# Reshaping an antibody's contacts with a bacterial PilT domain protein

The surface this antibody covered on its target, a bacterial PilT domain protein, was mostly helical, with hydrophobic side chains set among glutamates and lysines. All structures and binding outcomes here were computed, and none was measured in an experiment.

Target sequence: MYAIDTNVLIRYIIEDDPEQAQKATEAIEQLTTEKQGFISCIVLCELNWVLKTAYKISKPERVATLQKVLSVPVFEIEQLDCCLKALRRYEKGKADFSDYLIQQIGEKHGYEILLTFDQKASRETGFQCPF

Starting antibody Fv: VH: QVQLKQSGPGLVAPSQSLSITCTVSGFSLTKHHISWVRQPPGKGLEWLGVILVNGRTAYNSALKSRLTISKDNSKSQVFLKMNSLQSEDTARYYCASENFFFGRMDYWGQGTSVTVSA VL: DVLMTQSPLSLPVSLGDQASISCRSSQSLLLSTGFNDLEWYLQKPGQSPKLLIYKAEYLDSGVPNRFSGSGSGTDFTLKISRVEAEDLGVYYCFQKLHFPYTFGGGTKLEIK

In silico complex, binder last:
């Protein structure tokens, strides 16, 4: 079983470095339902951010990518239910994916309101600007 | 650099089979779907079918009985086979790739011109 | 099968004109995400089709911003704010939400 770093996913998805893409592919395609790869919440947030800022991947494409990563049977996703709920809010909302994921994890622990200085996020249900 | 290079015959006799190979570079066939599209002279584009990353296929309903799409991931090759060619099958045949994660069909081969003589 | 109907079939223009091309689908292309699964292609004589727009409104890499896409559900429009010589050719809309995937019949953009 392995935890999977963001750069391994990037090389697997983008294929912009042929040698690293091949090695990432070999590592990921050896995974099984009995020997899964772990994907943390931090990796999911970082993946979306890197695709957006470094690769200029559009929101519909990043949403499609996250949907597919969350659906891979050989991946064990940290807080999968929170990730799925965050993704559904991200699809139609104006805040970043990480804002929705932070809010969903907080809500799961009984904290219904996330305080944020992010103006876009603070306008949505479950968010509040402290001033 | 992403490339799709096509090879295959230019002339085919009626009732014979067509085989075209699409050789890809710059990406893996385990991460890209490959569609085949044709264009008869002076006419529009017609989607023929797709081979998905997992090897499953879907075909144009009208041509399904005559089409087979297959691939060899290790050789980076995708194959189109069409049986029982008729003059109506005269067209330029393209392969095109779509990244599994992103979903846009943004890379196309140069096309293979196929003429079926009556 | 989803029927994709383009209009006009031929669009004669002068360079510098605005151009507008319509595409209608017989079934909705709206995804549950709120995006529409419609693509626009330009094919110049003797060339392979080239993707211009995906998800109805997003420009492919390197496509000039004089191109824009709009629409939702079953009605879509491609616009060119000022036609240049390199924009001449045949425009196709394409849906890949419902198998079998289908193209529109094409719109030829040509000089008057």
């Amino acid at each position: 079983m392995y935890a999977i770093d963001t750069n391994v996913l990037i090389r697997y998805i983008i294929e912009d470095d042929p040698e690293q893409a091949q090695k990432a592919t070999e590592a990921i395609e050896q995974l099984t339902t009995e020997k899964q790869g772990f994907i943390s919440c931090i990796v999911l947030c970082e993946l979306n951010w890197v695709l957006k800022t470094a690769y200029k991947i559009s929101k519909p494409e990043r949403v499609a990518t996250l949907q597919k990563v969350l659906s891979v049977p050989v991946f064990e996703i940290e807080q999968l239910d929170c990730c799925l709920k965050a993704l559904r809010r991200y699809e139609k909302g104006k805040a970043d994916f990480s804002d929705y994921l932070i809010q969903q994890i907080g809500e799961k622990h009984g904290y219904e309101i996330l305080l944020t200085f992010d103006q876009k996020a603070s306008r949505e249900t479950g968010f509040q600007c402290p001033f | 650099q992403v490339q799709l290079k096509q090879s295959g015959p230019g002339l085919v006799a009626p009732s014979q089979s067509l085989s075209i190979t699409c050789t890809v570079s710059g990406f893996s066939l385990t991460k890209h779907h490959i569609s085949w599209v044709r264009q008869p002279p002076g006419k529009g584009l017609e989607w023929l079918g797709v081979i998905l990353v997992n090897g499953r296929t879907a075909y144009n309903s009208a041509l399904k009985s005559r089409l087979t799409i297959s691939k060899d991931n290790s050789k980076s090759q995708v194959f189109l086979k069409m049986n029982s060619l008729q003059s109506e099958d005269t067209a330029r045949y393209y392969c095109a790739s779509e990244n599994f994660f992103f979903g846009r069909m943004d890379y196309w081969g140069q096309g293979t011109s196929v003429t079926v003589s009556a | 099968d989803v029927l994709m109907t383009q209009s006009p079939l031929s669009l004669p223009v002068s360079l510098g004109d605005q151009a507008s091309i319509s595409c209608r689908s017989s079934q909705s292309l709206l995804l549950s995400t709120g995006f529409n699964d419609l693509e626009w292609y330009l094919q110049k004589p003797g060339q392979s089709p080239k993707l211009l727009i995906y998800k109805a409104e997003y420009l492919d890499s390197g496509v000039p911003n004089r191109f824009s896409g709009s629409g939702s559900g079953t009605d879509f429009t491609l616009k060119i704010s000022r036609v240049e010589a390199e924009d001449l050719g045949v425009y196709y809309c394409f849906q890949k939400l419902h198998f079998p995937y289908t193209f529109g019949g094409g719109t030829k953009l040509e000089i008057k």

Residues are numbered sequentially along each chain, without an antibody numbering scheme. Antibody residues are marked heavy or light, and the rest belong to the target.

In the starting model, heavy CDR-H1 met the region around E15, while CDR-H3 laid phenylalanines against Y12, I13, I14 and the helix bearing E61 and K68. The light chain covered S58 to V63 and reached E91 and K92. Each trial mutated the incumbent, the best design so far.

## 1. Heavy F100L and light T33Y

Heavy F100L with light T33Y ranked far worse than the start. Heavy F100 had packed against K68, and light T33 against E91. No reliable pose emerged, so the loss of an aromatic face and the added bulk beside E91 both remained possible causes.

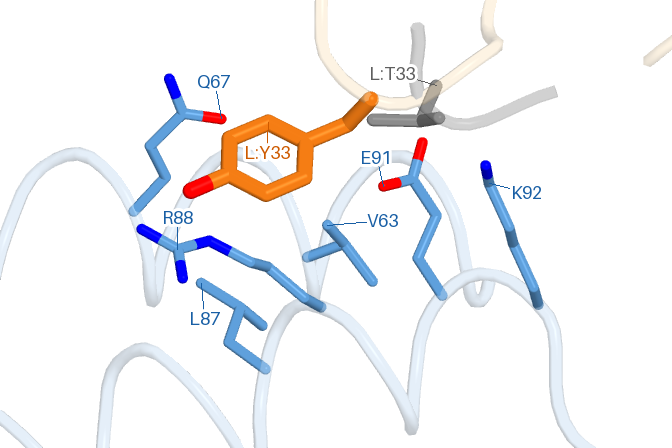
Light T33Y near E91 and K92, with the old side chain gray, the new one orange and target residues blue. Only one of the repeated predictions is pictured each time, with dashes for its possible hydrogen bonds; some don't hold up in repeat predictions, and the text doesn't count them.

## 2. Heavy S28N and light Y54W

Predicted affinity was much lower with heavy S28N and light Y54W. Heavy S28 had bonded to E15 through its backbone, and light Y54, a framework residue, had hydrogen-bonded to S58 and E61. Tryptophan lacks tyrosine's hydroxyl and needs more room, which may have mattered, but the complex could not be modelled with confidence.

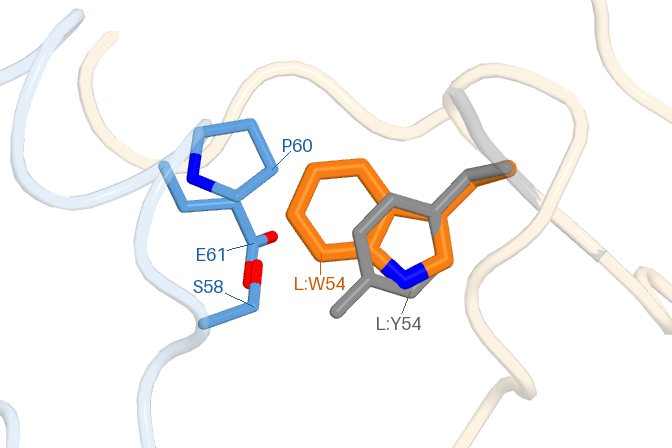
Light Y54W beside S58, P60 and E61, with the variant laid onto the earlier pose.

## 3. Heavy S28T and light Y54I

Heavy S28T and light Y54I were favored by the calculation and carried forward. Heavy T28 kept the backbone bond to E15 and added side-chain bonding and packing there, as suits a hydroxyl paired with a methyl group. Light I54 still packed on E61 but gave up tyrosine's hydrogen bonds.

Elsewhere, heavy F102 reached L51, while heavy T30 and heavy H32 lost their bonds to E29 and E15. Threonine looked the likelier source of the gain, though it was not tested alone.

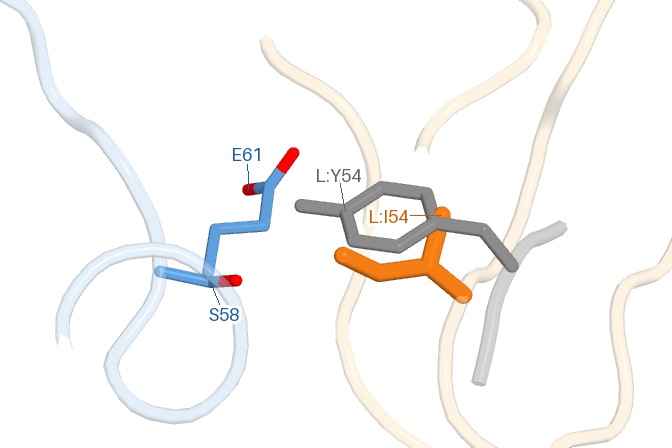
Light Y54I next to S58 and E61.

## 4. Heavy F27Y and heavy F102K

The combination of heavy F27Y and heavy F102K was predicted to be very harmful. Heavy F27 had only grazed E15, whereas heavy F102 had nestled against I13, I14, L51, I57 and E61. The variant had no dependable pose, but placing a charge in that largely hydrophobic patch was probably costly.

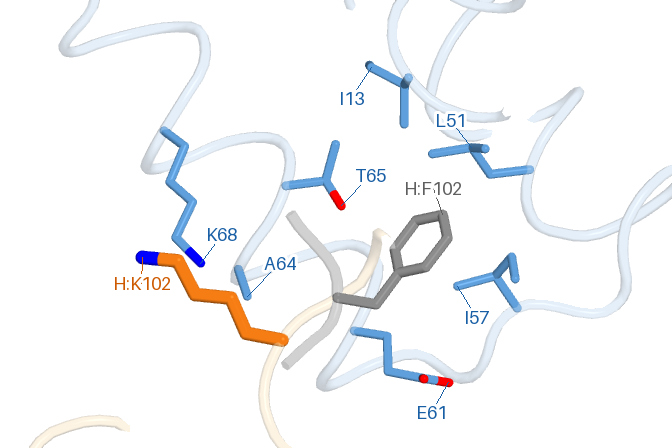
Heavy F102K among I13, L51, I57 and E61, with the variant laid onto the earlier pose.

## 5. Light F35T and light I54N

With light F35T and light I54N, the design ranked far worse. Light F35 in CDR-L1 had covered P60 and V63, and light I54 had leaned on E61. Both replacements were polar and offered less nonpolar surface, a plausible reason why no convincing complex appeared.

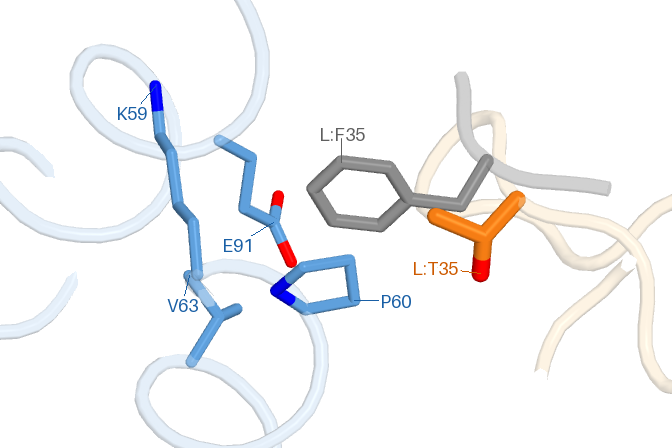
Light F35T near K59, P60 and V63.

## 6. Heavy F100W and light F35I

The calculation strongly disfavored heavy F100W with light F35I. Heavy W100 preserved the packing and backbone bond at K68. Light I35 held P60 but no longer reached V63, and light S32 lost its backbone bond to K92. Heavy H32 regained its bond to E15, yet the thinner CDR-L1 contact may have counted for more.

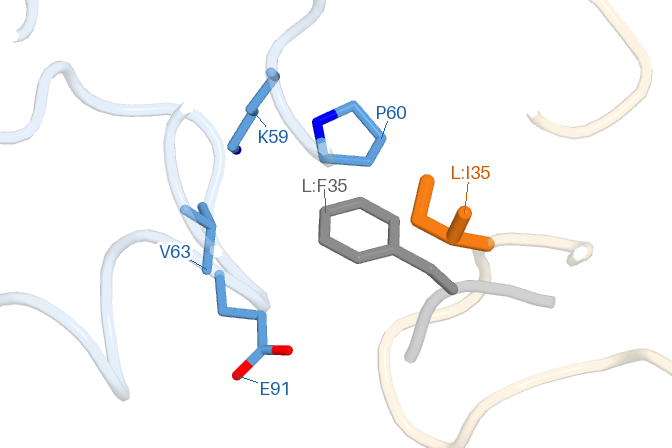
Light F35I near K59, P60 and V63.

## 7. Heavy K31G and light S32F, F35Y and Y58Q

Predicted affinity was far lower after heavy K31G joined light S32F, F35Y and Y58Q. Heavy K31 had formed a salt bridge with E15 and hydrogen bonds to T25 and the Y12 backbone, none of which glycine has a side chain to supply. The light mutations altered residues touching K92, V63, P60 and S58. With no trustworthy pose, the cost could not be divided among them.

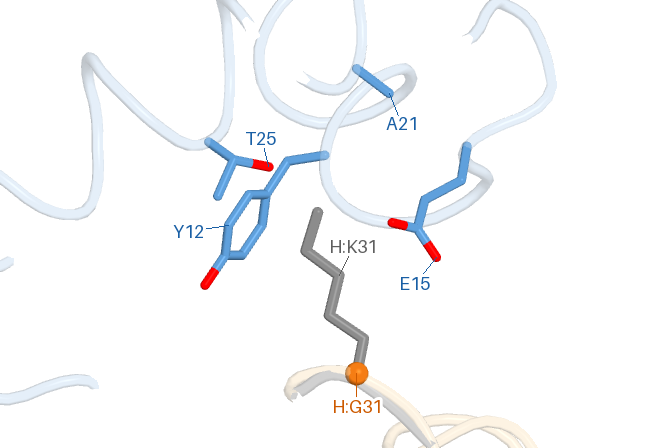
Heavy K31G beside Y12, E15 and T25, with the variant laid onto the earlier pose.

## 8. Heavy T28W and F101R, light T33S and Y58L

Heavy T28W and F101R, together with light T33S and Y58L, ranked much worse. Heavy F101 had packed against Y12, I13, T65 and K68, where arginine would bring positive charge close to a lysine. Heavy T28W also removed the hydroxyl beside E15, and the light mutations trimmed side chains facing E91 and P60. The pose was too uncertain to confirm any explanation.

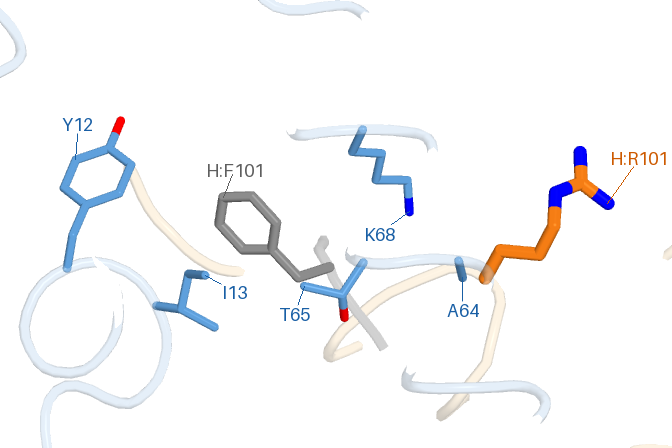
Heavy F101R among Y12, I13, T65 and K68, with the variant laid onto the earlier pose.

## 9. Heavy F101Y and light F35Y

Heavy F101Y plus light F35Y was predicted to be highly harmful. Each added just a hydroxyl to a packed ring, one by Y12 and I13, the other by P60 and V63. No reliable complex resulted, suggesting that at least one site lacked room or a partner for a polar tip.

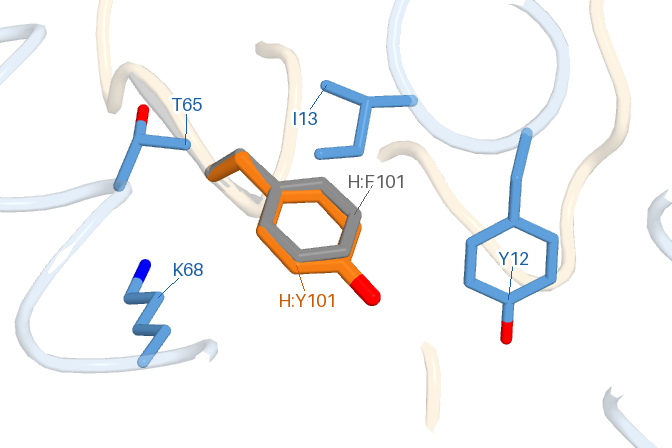
Heavy F101Y among Y12, I13, T65 and K68.

## 10. Light G34W and light I54V

Light G34W and light I54V were heavily disfavored by the calculation. Light W34 packed on K92, which the glycine had only brushed, but light S32 lost its backbone bond to that lysine. The shorter light V54 merely skimmed S58 and E61. The new packing apparently did not repay those losses.

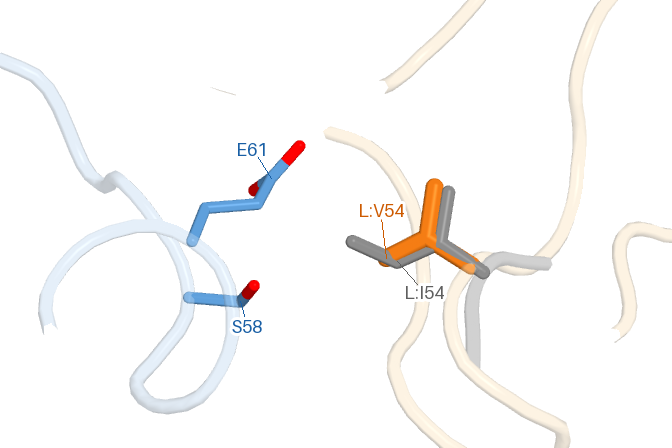
Light I54V next to S58 and E61.

## 11. Heavy G26S and light T33P

Heavy G26S with light T33P ranked worse. Heavy S26 stayed at the fringe, although heavy F27 now packed on E15. Light P33 rested on K92, where the threonine had met E91. Light S32 swapped its backbone bond to K92 for a hydrogen bond to E91, and light F35 slipped off V63. Proline's constrained backbone may have shifted the loop.

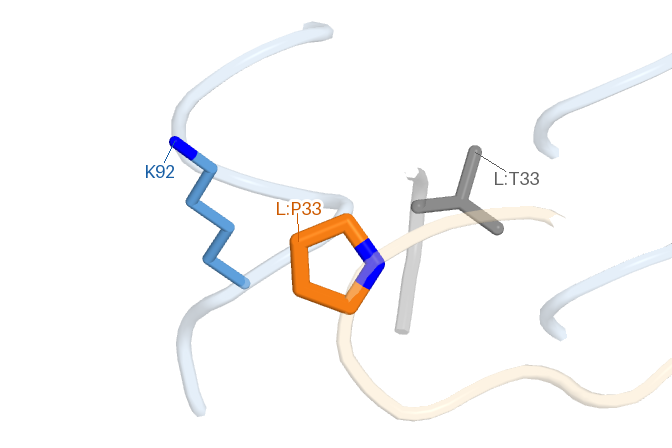
Light T33P beside K92, with the old binder laid onto the new pose.

## 12. Heavy G103E and light I54Y

Predicted affinity was higher with heavy G103E and light I54Y, and this became the incumbent. Heavy G103 had made no lasting contact, but glutamate there packed on A64 and formed a salt bridge with K68. Restoring light Y54 recovered the hydrogen bonds to S58 and E61. Heavy F102 left L51, and light Y58 left S58. Both mutations supplied complementary polar partners, so either or both could have helped.

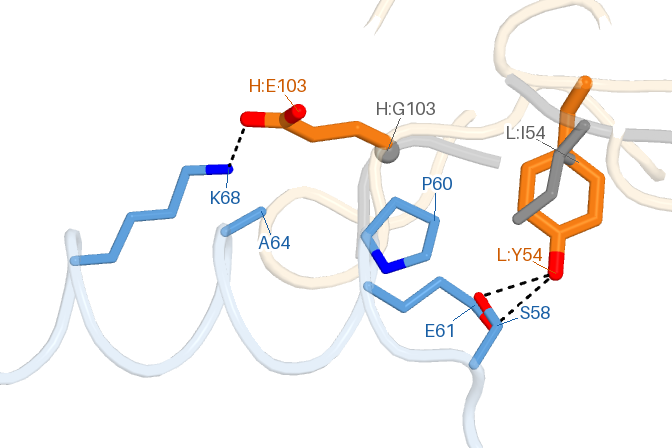
Light I54Y and heavy G103E with S58, E61, A64 and K68.

## 13. Light F35Y and light Y58L

The pairing of light F35Y and light Y58L ranked far worse. Light Y35 touched only P60, where phenylalanine had also reached K59 and V63. Light L58 kept its P60 contact, but light K55 lost its own, and light S32 let go of K92. The hydroxyl may have suited this nonpolar surface poorly, though the leucine could have contributed.

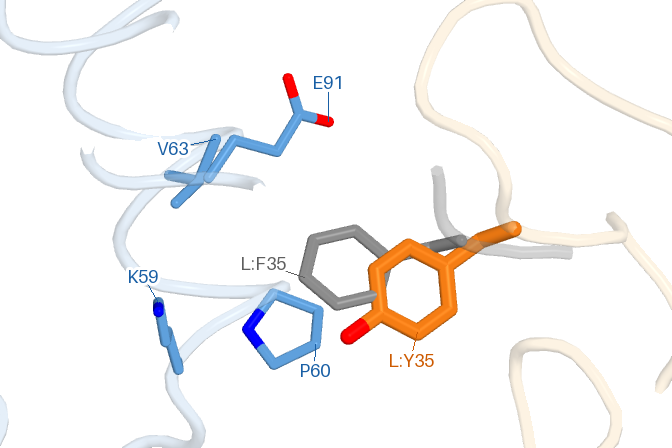
Light F35Y near K59, P60 and V63.

## 14. Heavy F101L and light T33L, F35L and Y54G

The calculation sharply disfavored heavy F101L combined with light T33L, F35L and Y54G. These removed the rings against Y12 and I13, against P60 and V63, and against E61, while enlarging the residue beside E91. No credible pose remained, perhaps because so much packing went at once.

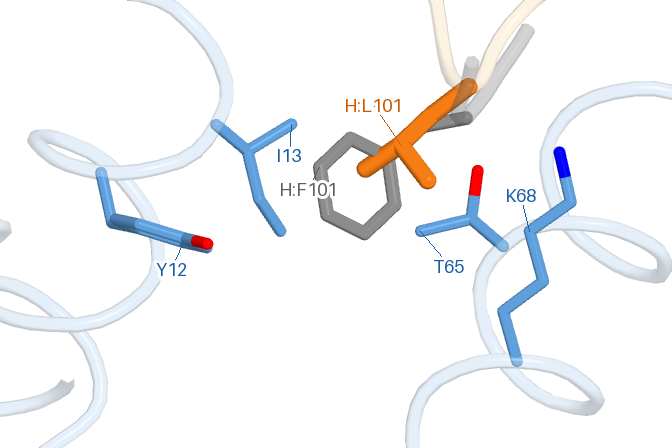
Heavy F101L among Y12, I13, T65 and K68.

## 15. Heavy L52E, R56N and N99S, light F35W

Heavy L52E, R56N and N99S with light F35W were predicted to be helpful, and all were kept. Light W35 covered K59, P60 and V63, as phenylalanine had, with a broader ring. Heavy positions 52 and 56 in CDR-H2 made no sustained contact before or after, and heavy N99S gave up a faint touch on I13. The contacts did not explain the gain. Fuller coverage by tryptophan was one possibility.

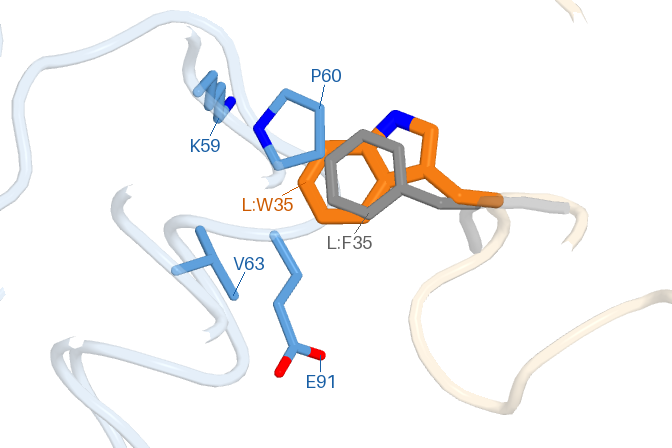
Light F35W near K59, P60 and V63.

## 16. Heavy F101L and heavy F102L

Predicted affinity was much lower with heavy F101L and F102L. The phenylalanines had together spanned Y12, I13, I14, I57, E61, T65 and K68. Leucine kept their hydrophobic character, yet no confident complex formed in the model, suggesting that ring size or shape mattered at one or both positions.

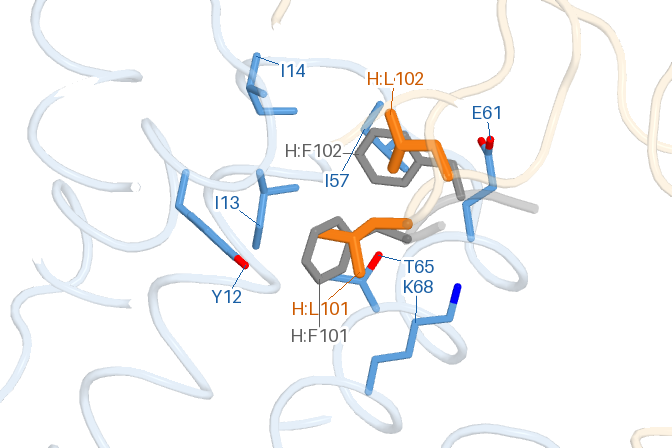
Heavy F101L and F102L against Y12, I13, I14, I57, E61, T65 and K68.

## What this target wants

The best design came from trial 15 and ranked far better than the start, with a confidently predicted interface. It carried heavy S28T, L52E, R56N, N99S and G103E, plus light F35W.

Final antibody Fv: VH: QVQLKQSGPGLVAPSQSLSITCTVSGFTLTKHHISWVRQPPGKGLEWLGVIEVNGNTAYNSALKSRLTISKDNSKSQVFLKMNSLQSEDTARYYCASESFFFERMDYWGQGTSVTVSA VL: DVLMTQSPLSLPVSLGDQASISCRSSQSLLLSTGWNDLEWYLQKPGQSPKLLIYKAEYLDSGVPNRFSGSGSGTDFTLKISRVEAEDLGVYYCFQKLHFPYTFGGGTKLEIK

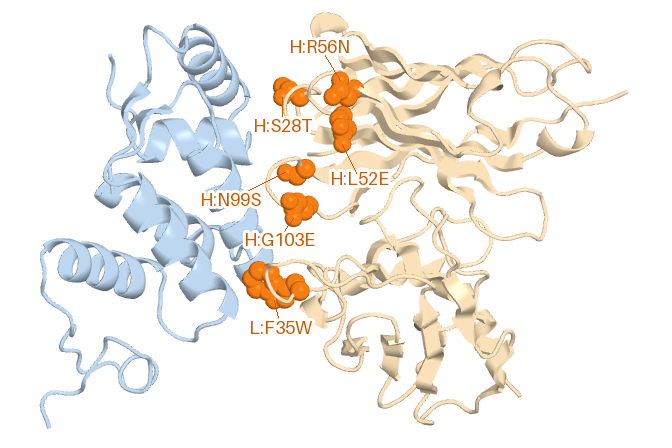
The final complex, with the target pale blue, the binder pale orange and side chains differing from the start as orange spheres.

Every trial combined mutations, so single-position preferences remain inferences. The predictions favored an aromatic center: heavy F101 and F102 over the patch around I13, heavy F100 against K68, and tryptophan or phenylalanine at light 35 over P60 and V63.

Around that center they favored matched polar groups: heavy T28 and K31 at E15, heavy E103 at K68, heavy R104 in a salt bridge with E61, and light Y54 at S58 and E61. Light S32, T33 and Y58 completed the edge at K92, E91 and P60.

The calculation disfavored designs that put charged or smaller side chains at heavy 101 or 102, gave light 35 a hydroxyl or an aliphatic side chain, or disturbed the light CDR-L1 backbone bond to K92.